# Substitutions in an antibody Fv against a staphylococcal regulator

The target is a helix-turn-helix transcriptional regulator from Staphylococcus.

Target sequence: MDILINLRKRHELTLKQLKDELNKISDLSFDEKRLWQFEKGEKNPTEIEAEVLGHYFNLPYEEFIYFN

Starting Fv, with heavy (HC) and light (LC) chains each numbered sequentially: VH: QVQLVESGGGVVRPGRSLRLSCAASGFDLSDYNLNWVRQAPGKGLEWVAYIGYFSRKTYYRDSVKGRFTISRDDSKNTLYLQMNSLRTEDTAVYYCARDSYDFGRIAPGGYAFDVWGLGTTVTVSS VL: DIVMTQSPLSLSVTPGEPASISCRSSQSLKKYLKILVLDWYLQKPGHSPQLLIYLTSNRASGVPDRFSGSGSGTEYTLKISRVEAEDVGVYYCMQGIPLPPTFGQGTKLEIK

The predicted pose of the binder on its target:
């Protein structure tokens, strides 16, 4: 998804750094492959994952959820 | 020195419109989510509207949806609230508020209003 | 919308004594985040609100360490270990996730 890659680059984070930060603020276990799949549009975050992303980037979780 | 200053309040009759402005100084508005919060005389705080820093997505409390429009002009460092079809229950002091965010840091933040304006008074009466 | 209910709605405290304000949410705030988005504000008479506590327990810049916040689930507390005259005003809790943000009805603190 374009929003996630643009946010990650705006904050000057590698996928590894983003994974580490998301795992600091939640009980989830993000990994680099899954985050890369989100960025490519191959996978969508779950609602819980979107809430963690939203909290980290200070955005409503709905920004990370696409209804297909 | 970080500051928010609202303007555009006044006394109007029901059904009329007002446009509030919130001028920011000492920081770049484009990096922050922005909110309007109001306080009716003798009452508590009530969130009104939100506009995001990234996608500019907007959210409104149900009682103002369809009547109020939040917008931002980051080139003028200014937030706006267009209030149409005003009602007596819209009477309040209106504050603009900056949502806290430590942009560029690897630390959790957000959804806390760390800078508030001085407020502008809107009175809707016949 | 999440309803935030504060208790008490007012309290009168002798200077130097502790004070405690409770805030209850109508739904559990999200537990799987290691941080809980519950904030506290103070509005002094004639002034705009000011942030005291963010993310349940973090003091905002310049806030004395006599203020502390705690809580989880539906129950949150602001404590003042020793109330001072400058603490007079109305205290509000606010939940910020999910939208819309909602405030408690306020707790007025007065000095005896």
């Amino acid at each position: 998804m374009d929003i996630l890659i643009n946010l990650r680059k705006r904050h000057e984070l590698t996928l590894k750094q983003l994974k580490d930060e998301l795992n600091k603020i939640s009980d989830l276990s993000f990994d680099e492959k899954r985050l890369w799949q989100f960025e490519k549009g191959e996978k969508n975050p779950t609602e819980i994952e979107a809430e963690v992303l939203g909290h980290y980037f200070n955005l409503p979780y709905e920004e990370f959820i696409y209804f297909n | 020195q970080v500051q928010l200053v609202e303007s555009g309040g006044g006394v109007v009759r029901p059904g009329r419109s007002l446009r509030l402005s919130c001028a920011a100084s000492g920081f770049d508005l484009s990096d922050y989510n922005l909110n309007w919060v109001r306080q009716a005389p003798g009452k508590g705080l009530e969130w009104v509207a939100y506009i995001g820093y990234f996608s500019r997505k907007t959210y409104y409390r149900d009682s103002v949806k369809g009547r109020f429009t939040i917008s931002r002009d980051d080139s003028k460092n200014t937030l706006y609230l267009q209030m149409n079809s005003l009602r007596t229950e819209d009477t309040a002091v209106y504050y603009c508020a900056r949502d806290s965010y430590d942009f560029g840091r690897i630390a959790p933040g957000g959804y806390a209003f760390d800078v508030w304006g001085l407020g502008t008074t809107v009175t809707v009466s016949s | 919308d999440i309803v935030m209910t504060q208790s008490p709605l007012s309290l009168s405290v002798t200077p130097g004594e502790p004070a405690s304000i409770s805030c209850r949410s109508s739904q559990s705030l999200k537990k799987y985040l290691k941080i809980l988005v519950l904030d506290w504000y103070l509005q002094k008479p004639g002034h705009s609100p000011q942030l005291l506590i963010y993310l349940t327990s973090n003091r905002a810049s310049g806030v004395p360490d006599r203020f502390s916040g705690s809580g989880s689930g539906t129950e949150y507390t602001l404590k003042i270990s020793r109330v001072e005259a400058e603490d007079v005003g109305v205290y509000y809790c606010m939940q910020g996730i999910p939208l819309p943000p909602t405030f408690g009805q306020g707790t007025k603190l007065e000095i005896k």

All structures and outcomes here are computed predictions, and none has been checked by experiment.

## Trial 1: HC G52S, HC F54D and HC K57S

These three CDR-H2 substitutions are predicted to destabilize the complex, so the starting design remains the template, the best design so far. HC F54 lies against target I3, N6, L7 and L59, a mostly hydrophobic patch where a charged aspartate is probably unwelcome. HC G52 has no steady contact, and HC K57 only grazes target E62 and E63. The variant cannot be placed reliably, so its contacts are unknown.

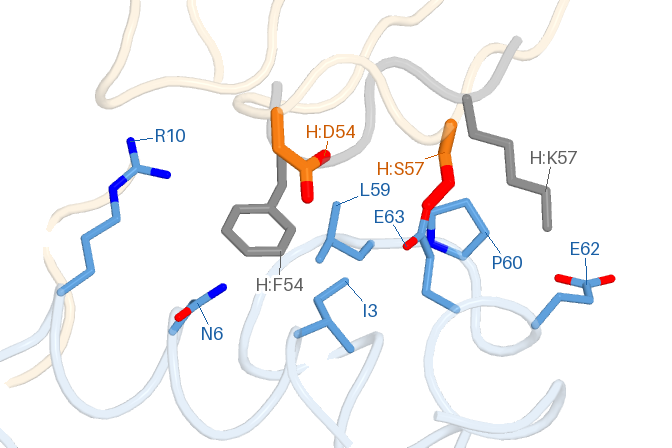
HC F54D and HC K57S near target I3, N6, L59, E62 and E63, with old side chains gray, new ones orange and target residues blue. Each close-up shows one of several predicted models, with close polar atoms joined by dashes; the text counts only contacts that most of the models share.

## Trial 2: HC I106H and LC Y32F

With HC I106H and LC Y32F, expected binding is about the same, and the template stays. The histidine keeps the isoleucine's contact with target L13 and adds packing and a backbone hydrogen bond at target H11. LC F32, lacking the hydroxyl, loses a hydrogen bond to target E51, but its ring still rests on I48, E51 and V52. Either the gain and loss cancel, or neither matters much.

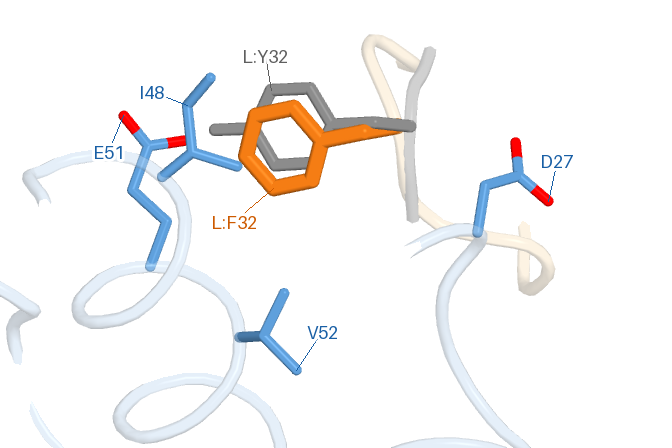
LC Y32F beside target D27, I48, E51 and V52.

## Trial 3: HC P108Q

HC P108Q leaves predicted stability essentially unchanged and is not kept. The proline in CDR-H3 touches target I25, whereas the polar glutamine finds no lasting partner. This small hydrophobic contact therefore seems dispensable.

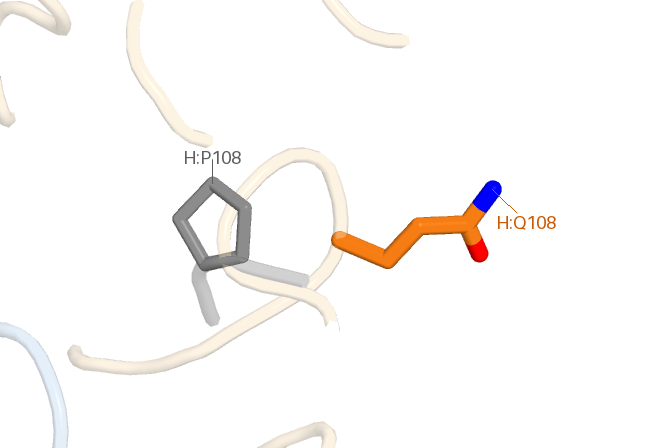
HC P108Q, with the old binder laid onto the new pose and no target residue close enough to draw.

## Trial 4: HC D31W

The HC D31W variant is expected to bind about as well as the template, which is retained. In CDR-H1, a salt bridge to target R10 gives way to tryptophan packing against R10 and H11. Elsewhere, LC K34 gains a salt bridge to target D27, while LC Y32 loses its hydrogen bonds to target D27 and E51 and its contact with I48. The exchanges appear to balance.

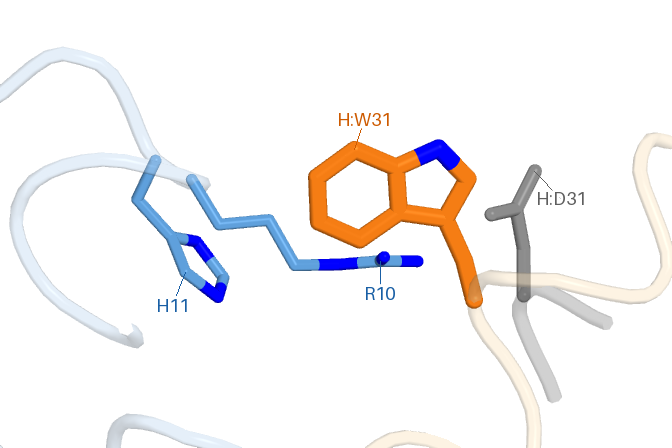
HC D31W beside target R10 and H11.

## Trial 5: LC V37K

LC V37K is predicted to stabilize the complex and enters the template. The short valine in CDR-L1 only brushes target H55. Lysine reaches farther, lying against this helical residue and donating a hydrogen bond to its backbone, which plausibly explains the gain. The improvement comes even though LC Y32 lets go of target E51 and HC Y111 loses its hydrogen bond to the backbone of target L59.

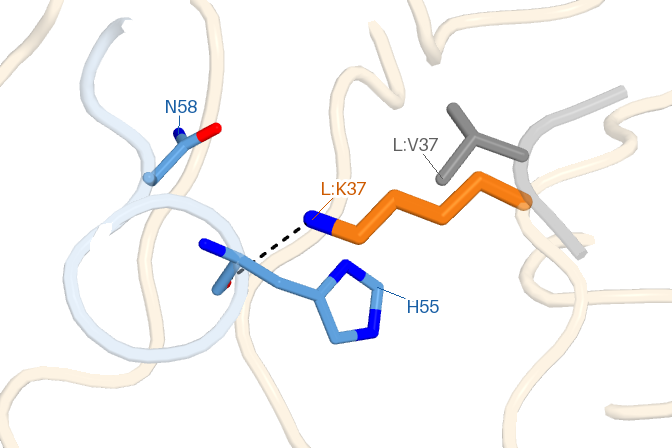
LC V37K beside target H55 and N58.

## Trial 6: HC F103R, LC K31Q and LC I35P

This combination is expected to be a weaker binder and is dropped. HC F103 has no steady contact in the current template, while the arginine meets target H11. LC K31Q trades a glancing contact with target E51 for one with D27. LC I35P gives up packing against target I25 and hydrogen-bonds through its backbone to H55. LC K30 and LC Y32 also regain target E51. With so much apparently gained, the contacts do not explain the result.

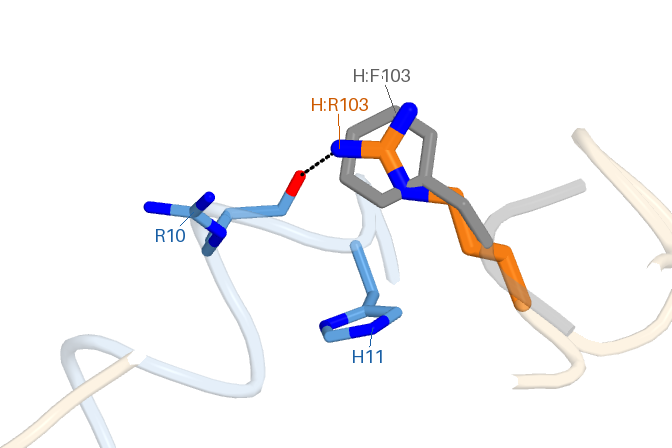
HC F103R beside target R10 and H11.

## Trial 7: HC Y53M and LC K34N

Together, HC Y53M and LC K34N are predicted to destabilize the complex greatly, and the template stands. HC Y53 fits against target L7, R10 and L59 and hydrogen-bonds to the backbone of F57. LC K34 lies along target I25 and S26, pairing its backbone with that of I25. No dependable pose emerges for the variant. Methionine lacks both the ring and the hydroxyl of tyrosine, a likely cost, but the shorter asparagine may also contribute.

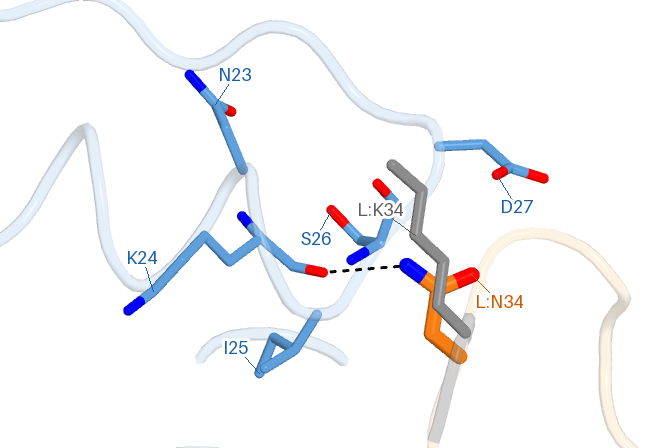
LC K34N beside target N23, K24, I25, S26 and D27.

## Trial 8: HC P108L

Predicted binding hardly moves with HC P108L, so the template keeps its proline. In this background neither proline nor leucine holds a steady target contact, although LC Y32 recovers contacts with target E51 and V52 in the variant. Since glutamine is also tolerated, this side chain seems to matter little.

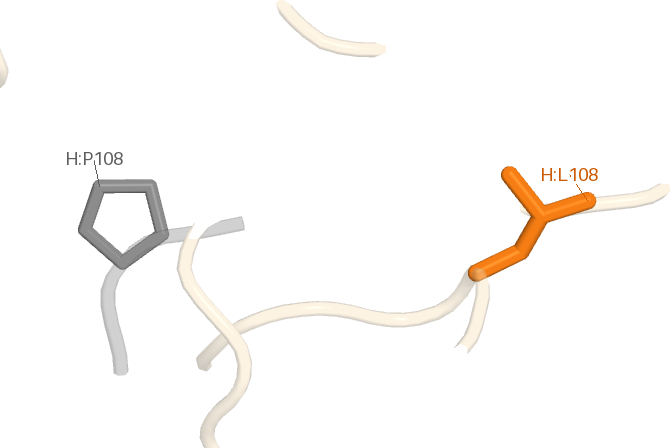
HC P108L, with the old binder superimposed on the new pose and no target residue within drawing range.

## Trial 9: HC S30R, HC K57H and HC R105V

A weaker binder is expected from these three substitutions, and none is kept. In the template, the HC S30 backbone hydrogen-bonds to target R10, HC K57 rests against target E63, and HC R105 against target L13. The variant's placement is too uncertain to give new contacts. Adding a positive charge near target R10 and largely removing one near E63 could both be unfavorable, but the effects are not separated.

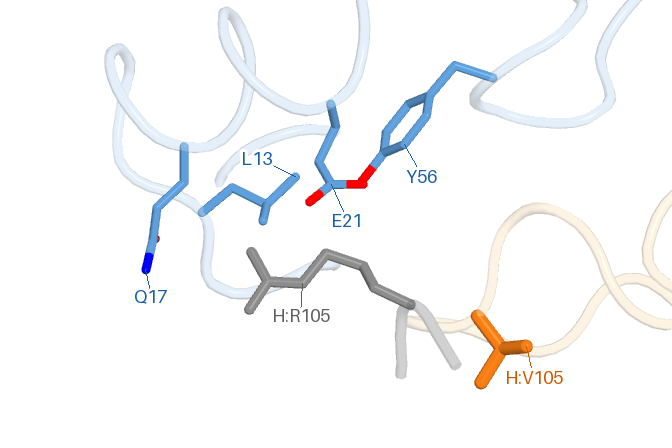
HC R105V near target L13, Q17, E21 and Y56.

## Trial 10: HC K57R, HC Y101G and LC I35F

This set is predicted neither to stabilize nor to destabilize the complex appreciably, leaving the template unchanged. HC K57R keeps the charge but loosens packing against target E63 into light contacts with P60, E62 and E63. HC Y101G removes a ring from target N58. LC I35F keeps target I25 and also reaches H55, so its larger surface may offset the losses.

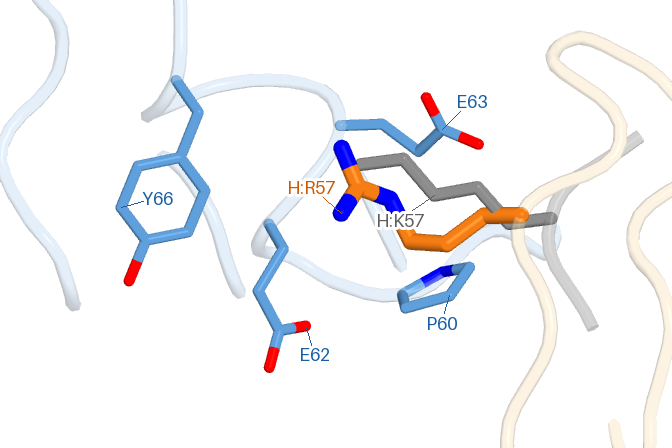
HC K57R near target P60, E62, E63 and Y66.

## Trial 11: LC I97F and LC P98E

The variant with LC I97F and LC P98E is expected to be a stronger binder and becomes the template. At LC position 97 in CDR-L3, both side chains contact target H55, but a flat aromatic ring may suit the imidazole better than a branched chain does. Neither proline nor glutamate at LC position 98 steadily touches the target. That substitution could still act through loop shape, so the credit belongs to the pair.

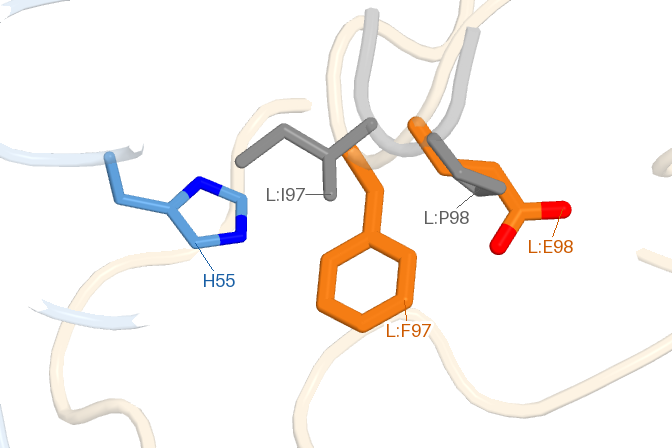
LC I97F and LC P98E with target H55.

## Trial 12: HC Y101G and HC G104R

Pairing HC Y101G with HC G104R is predicted to destabilize the complex, and both are discarded. Removing the tyrosine again leaves only a faint contact with target N58, and HC position 104 has no steady partner before or after. New contacts from HC I106 to target Y56 and from HC G109 to target H55 evidently do not compensate. HC Y101G is tolerated in trial 10, so its cost may depend on context, or the arginine may disturb CDR-H3.

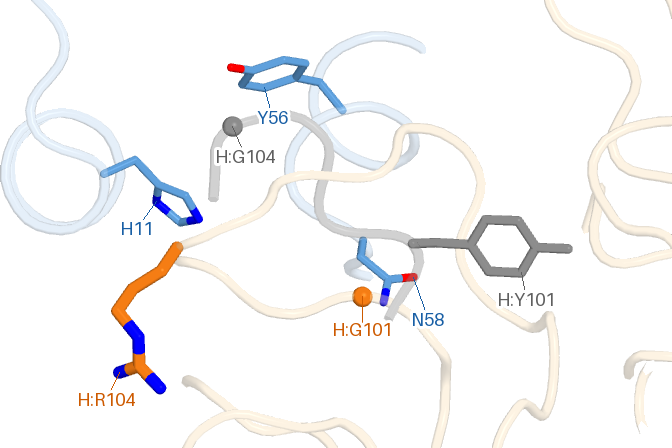
HC Y101G and HC G104R with target H11, Y56 and N58.

## Trial 13: HC N33D, HC Y53F and LC F97L

These substitutions are expected to give a much weaker binder, and the template is retained. HC N33 and HC Y53 hydrogen-bond to the target backbone at N58 and F57 respectively, while LC F97 lies against target H55. The variant has no trustworthy pose. Neither aspartate nor phenylalanine normally donates a side-chain hydrogen bond, and leucine lacks a ring. Substitutions that look conservative may thus remove the very groups in use, although their shares of the loss are unknown.

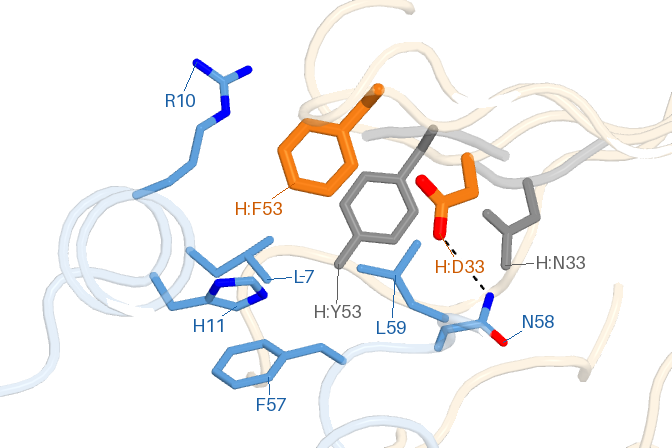
HC Y53F and HC N33D with target L7, R10, H11, F57, N58 and L59.

## Trial 14: HC I106P, HC A107P and LC L99I

The three substitutions are predicted to stabilize the complex, and all pass into the template. LC L99 only skims target P60, whereas isoleucine settles against it. HC positions 106 and 107 have no steady target contact before or after, but consecutive prolines may stiffen CDR-H3 in a useful shape. HC Y53 and HC R105 both gain contact with target H11, although HC R105 also approaches the like charge of target R10. Better packing, a firmer loop or both could account for the gain.

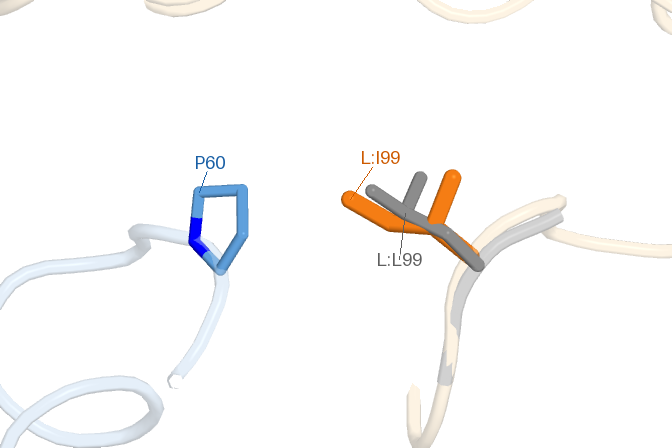
LC L99I beside target P60.

## Trial 15: HC G110R

HC G110R alone is predicted to destabilize the complex severely, so the glycine stays. Neither residue makes a steady target contact, and the contacts offer no explanation. Glycine fits tight spaces and allows backbone angles that other residues resist, and CDR-H3 may need one of those properties here.

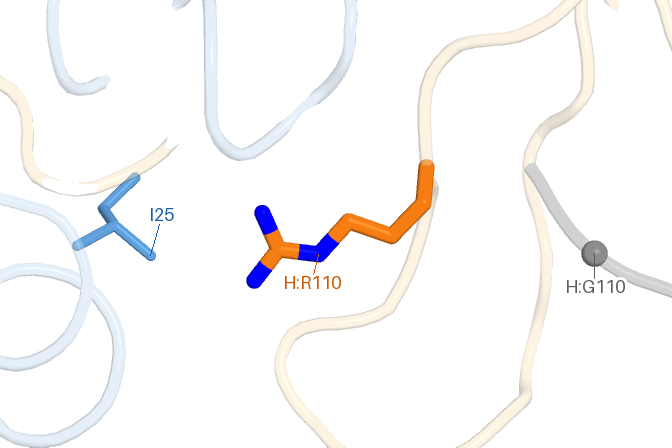
HC G110R near target I25, with the old binder laid onto the new pose.

## Trial 16: HC G104K and HC R105D

A far weaker binder is expected with HC G104K and HC R105D, and neither is adopted. The glycine lightly touches target H11 and Y56, and the arginine lies against H11. Neither replacement holds a contact. HC D102 also loses target H11, and HC F103 loses its backbone hydrogen bond with target Y56, while HC Y101 and HC F103 take up H11 instead. Relieving the repulsion near target R10 looks attractive, but rearrangement of the loop seems to outweigh any benefit.

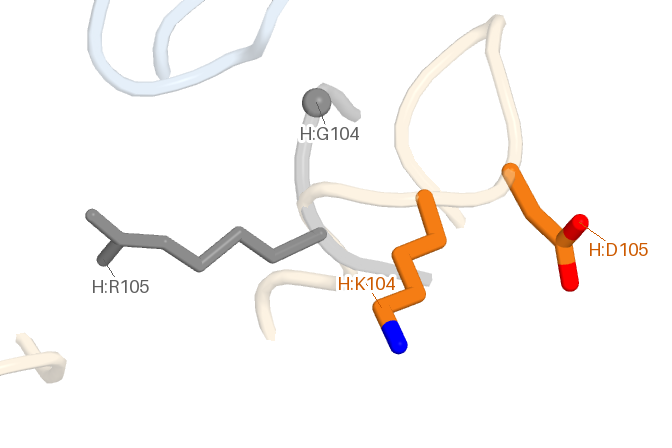
HC R105D and HC G104K, with the old binder overlaid on the new pose and no target residue near enough to show.

## Trial 17: HC Y101G and LC P101Y

HC Y101G with LC P101Y is predicted to destabilize the complex sharply, so the template is unchanged. Packing against target N58 fades again, and LC position 101 has no steady contact with either side chain. Hydrogen bonds from the HC F103 backbone to target Y56 and from the LC F97 backbone to target H55 disappear. The loss is larger than in the earlier HC Y101G combinations, suggesting that the proline supports CDR-L3, though the templates also differ.

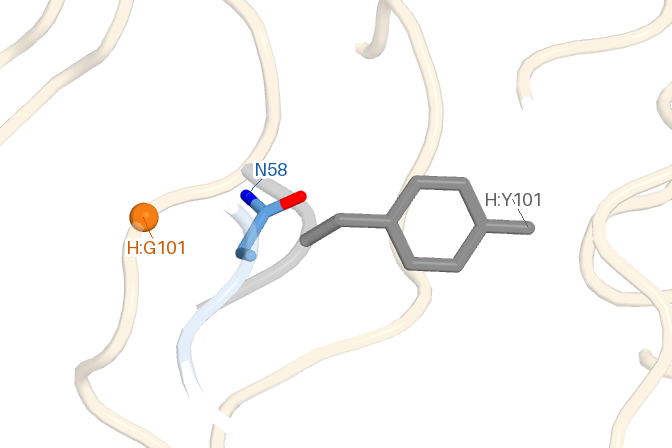
HC Y101G beside target N58, with the old binder laid onto the new pose.

## Trial 18: LC Y32V

The LC Y32V variant is expected to be a weaker binder and is set aside. Valine keeps the backbone hydrogen bond with target D27 and the contact with I48, and adds L28. However, it no longer reaches target E51 or V52. Phenylalanine, tolerated alongside HC I106H in trial 2, also lacks the hydrogen bond to E51, so the ring probably matters more than the hydroxyl.

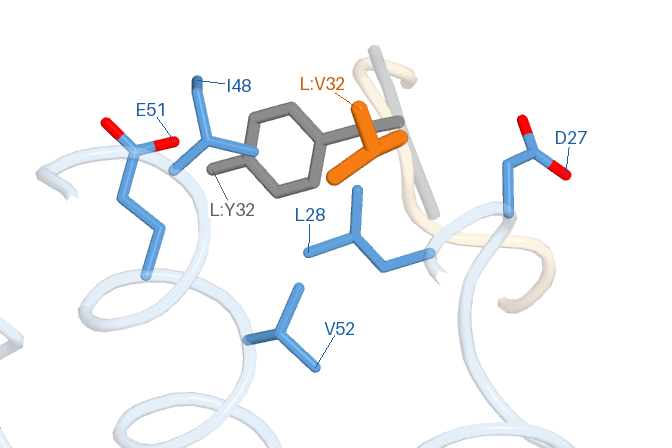
LC Y32V with target D27, L28, I48, E51 and V52.

## The resulting design and what the target wants

The best design is the template from trial 14, carrying HC I106P and A107P with LC V37K, I97F, P98E and L99I. It is expected to be a much stronger binder than the start, and its interface is modelled with moderate confidence.

Final sequence: VH: QVQLVESGGGVVRPGRSLRLSCAASGFDLSDYNLNWVRQAPGKGLEWVAYIGYFSRKTYYRDSVKGRFTISRDDSKNTLYLQMNSLRTEDTAVYYCARDSYDFGRPPPGGYAFDVWGLGTTVTVSS VL: DIVMTQSPLSLSVTPGEPASISCRSSQSLKKYLKILKLDWYLQKPGHSPQLLIYLTSNRASGVPDRFSGSGSGTEYTLKISRVEAEDVGVYYCMQGFEIPPTFGQGTKLEIK

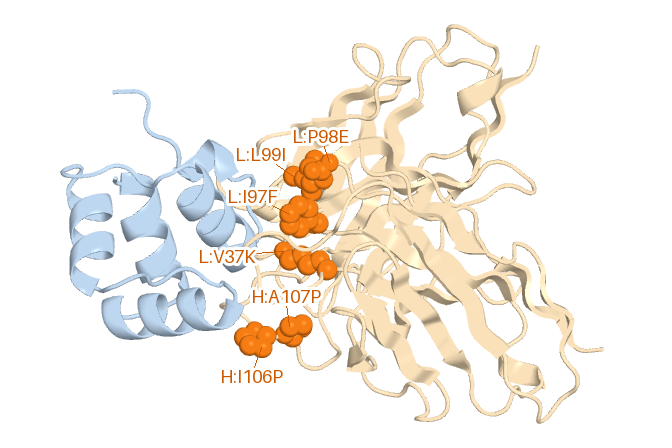
The whole final complex, with the target pale blue, the binder pale orange and side chains that differ from the start as orange spheres.

On the heavy chain, the predictions favor aromatic HC Y53 and HC F54 over the target patch around L7 and L59, with hydrogen-bond donors at HC positions 53 and 33 facing the target backbone at F57 and N58. This evidence comes from combined substitutions. HC D31 pairs with target R10, though tryptophan serves about as well, and CDR-H3 engages target H11, Y56 and N58.

On the light chain, they favor a ring at LC position 32 against target I48, E51 and V52, and a long donor such as lysine at LC position 37 to reach target H55. Single substitutions support both. LC F97 against target H55, LC I99 against target P60 and prolines at HC positions 106 and 107 are favored as parts of groups.

The predictions argue against arginine at HC position 110 and valine at LC position 32. They also disfavor combinations that put charge on the hydrophobic patch, remove the donors to the target backbone, or replace HC G104 or LC P101, residues that scarcely meet the target yet may hold the binding loops in shape.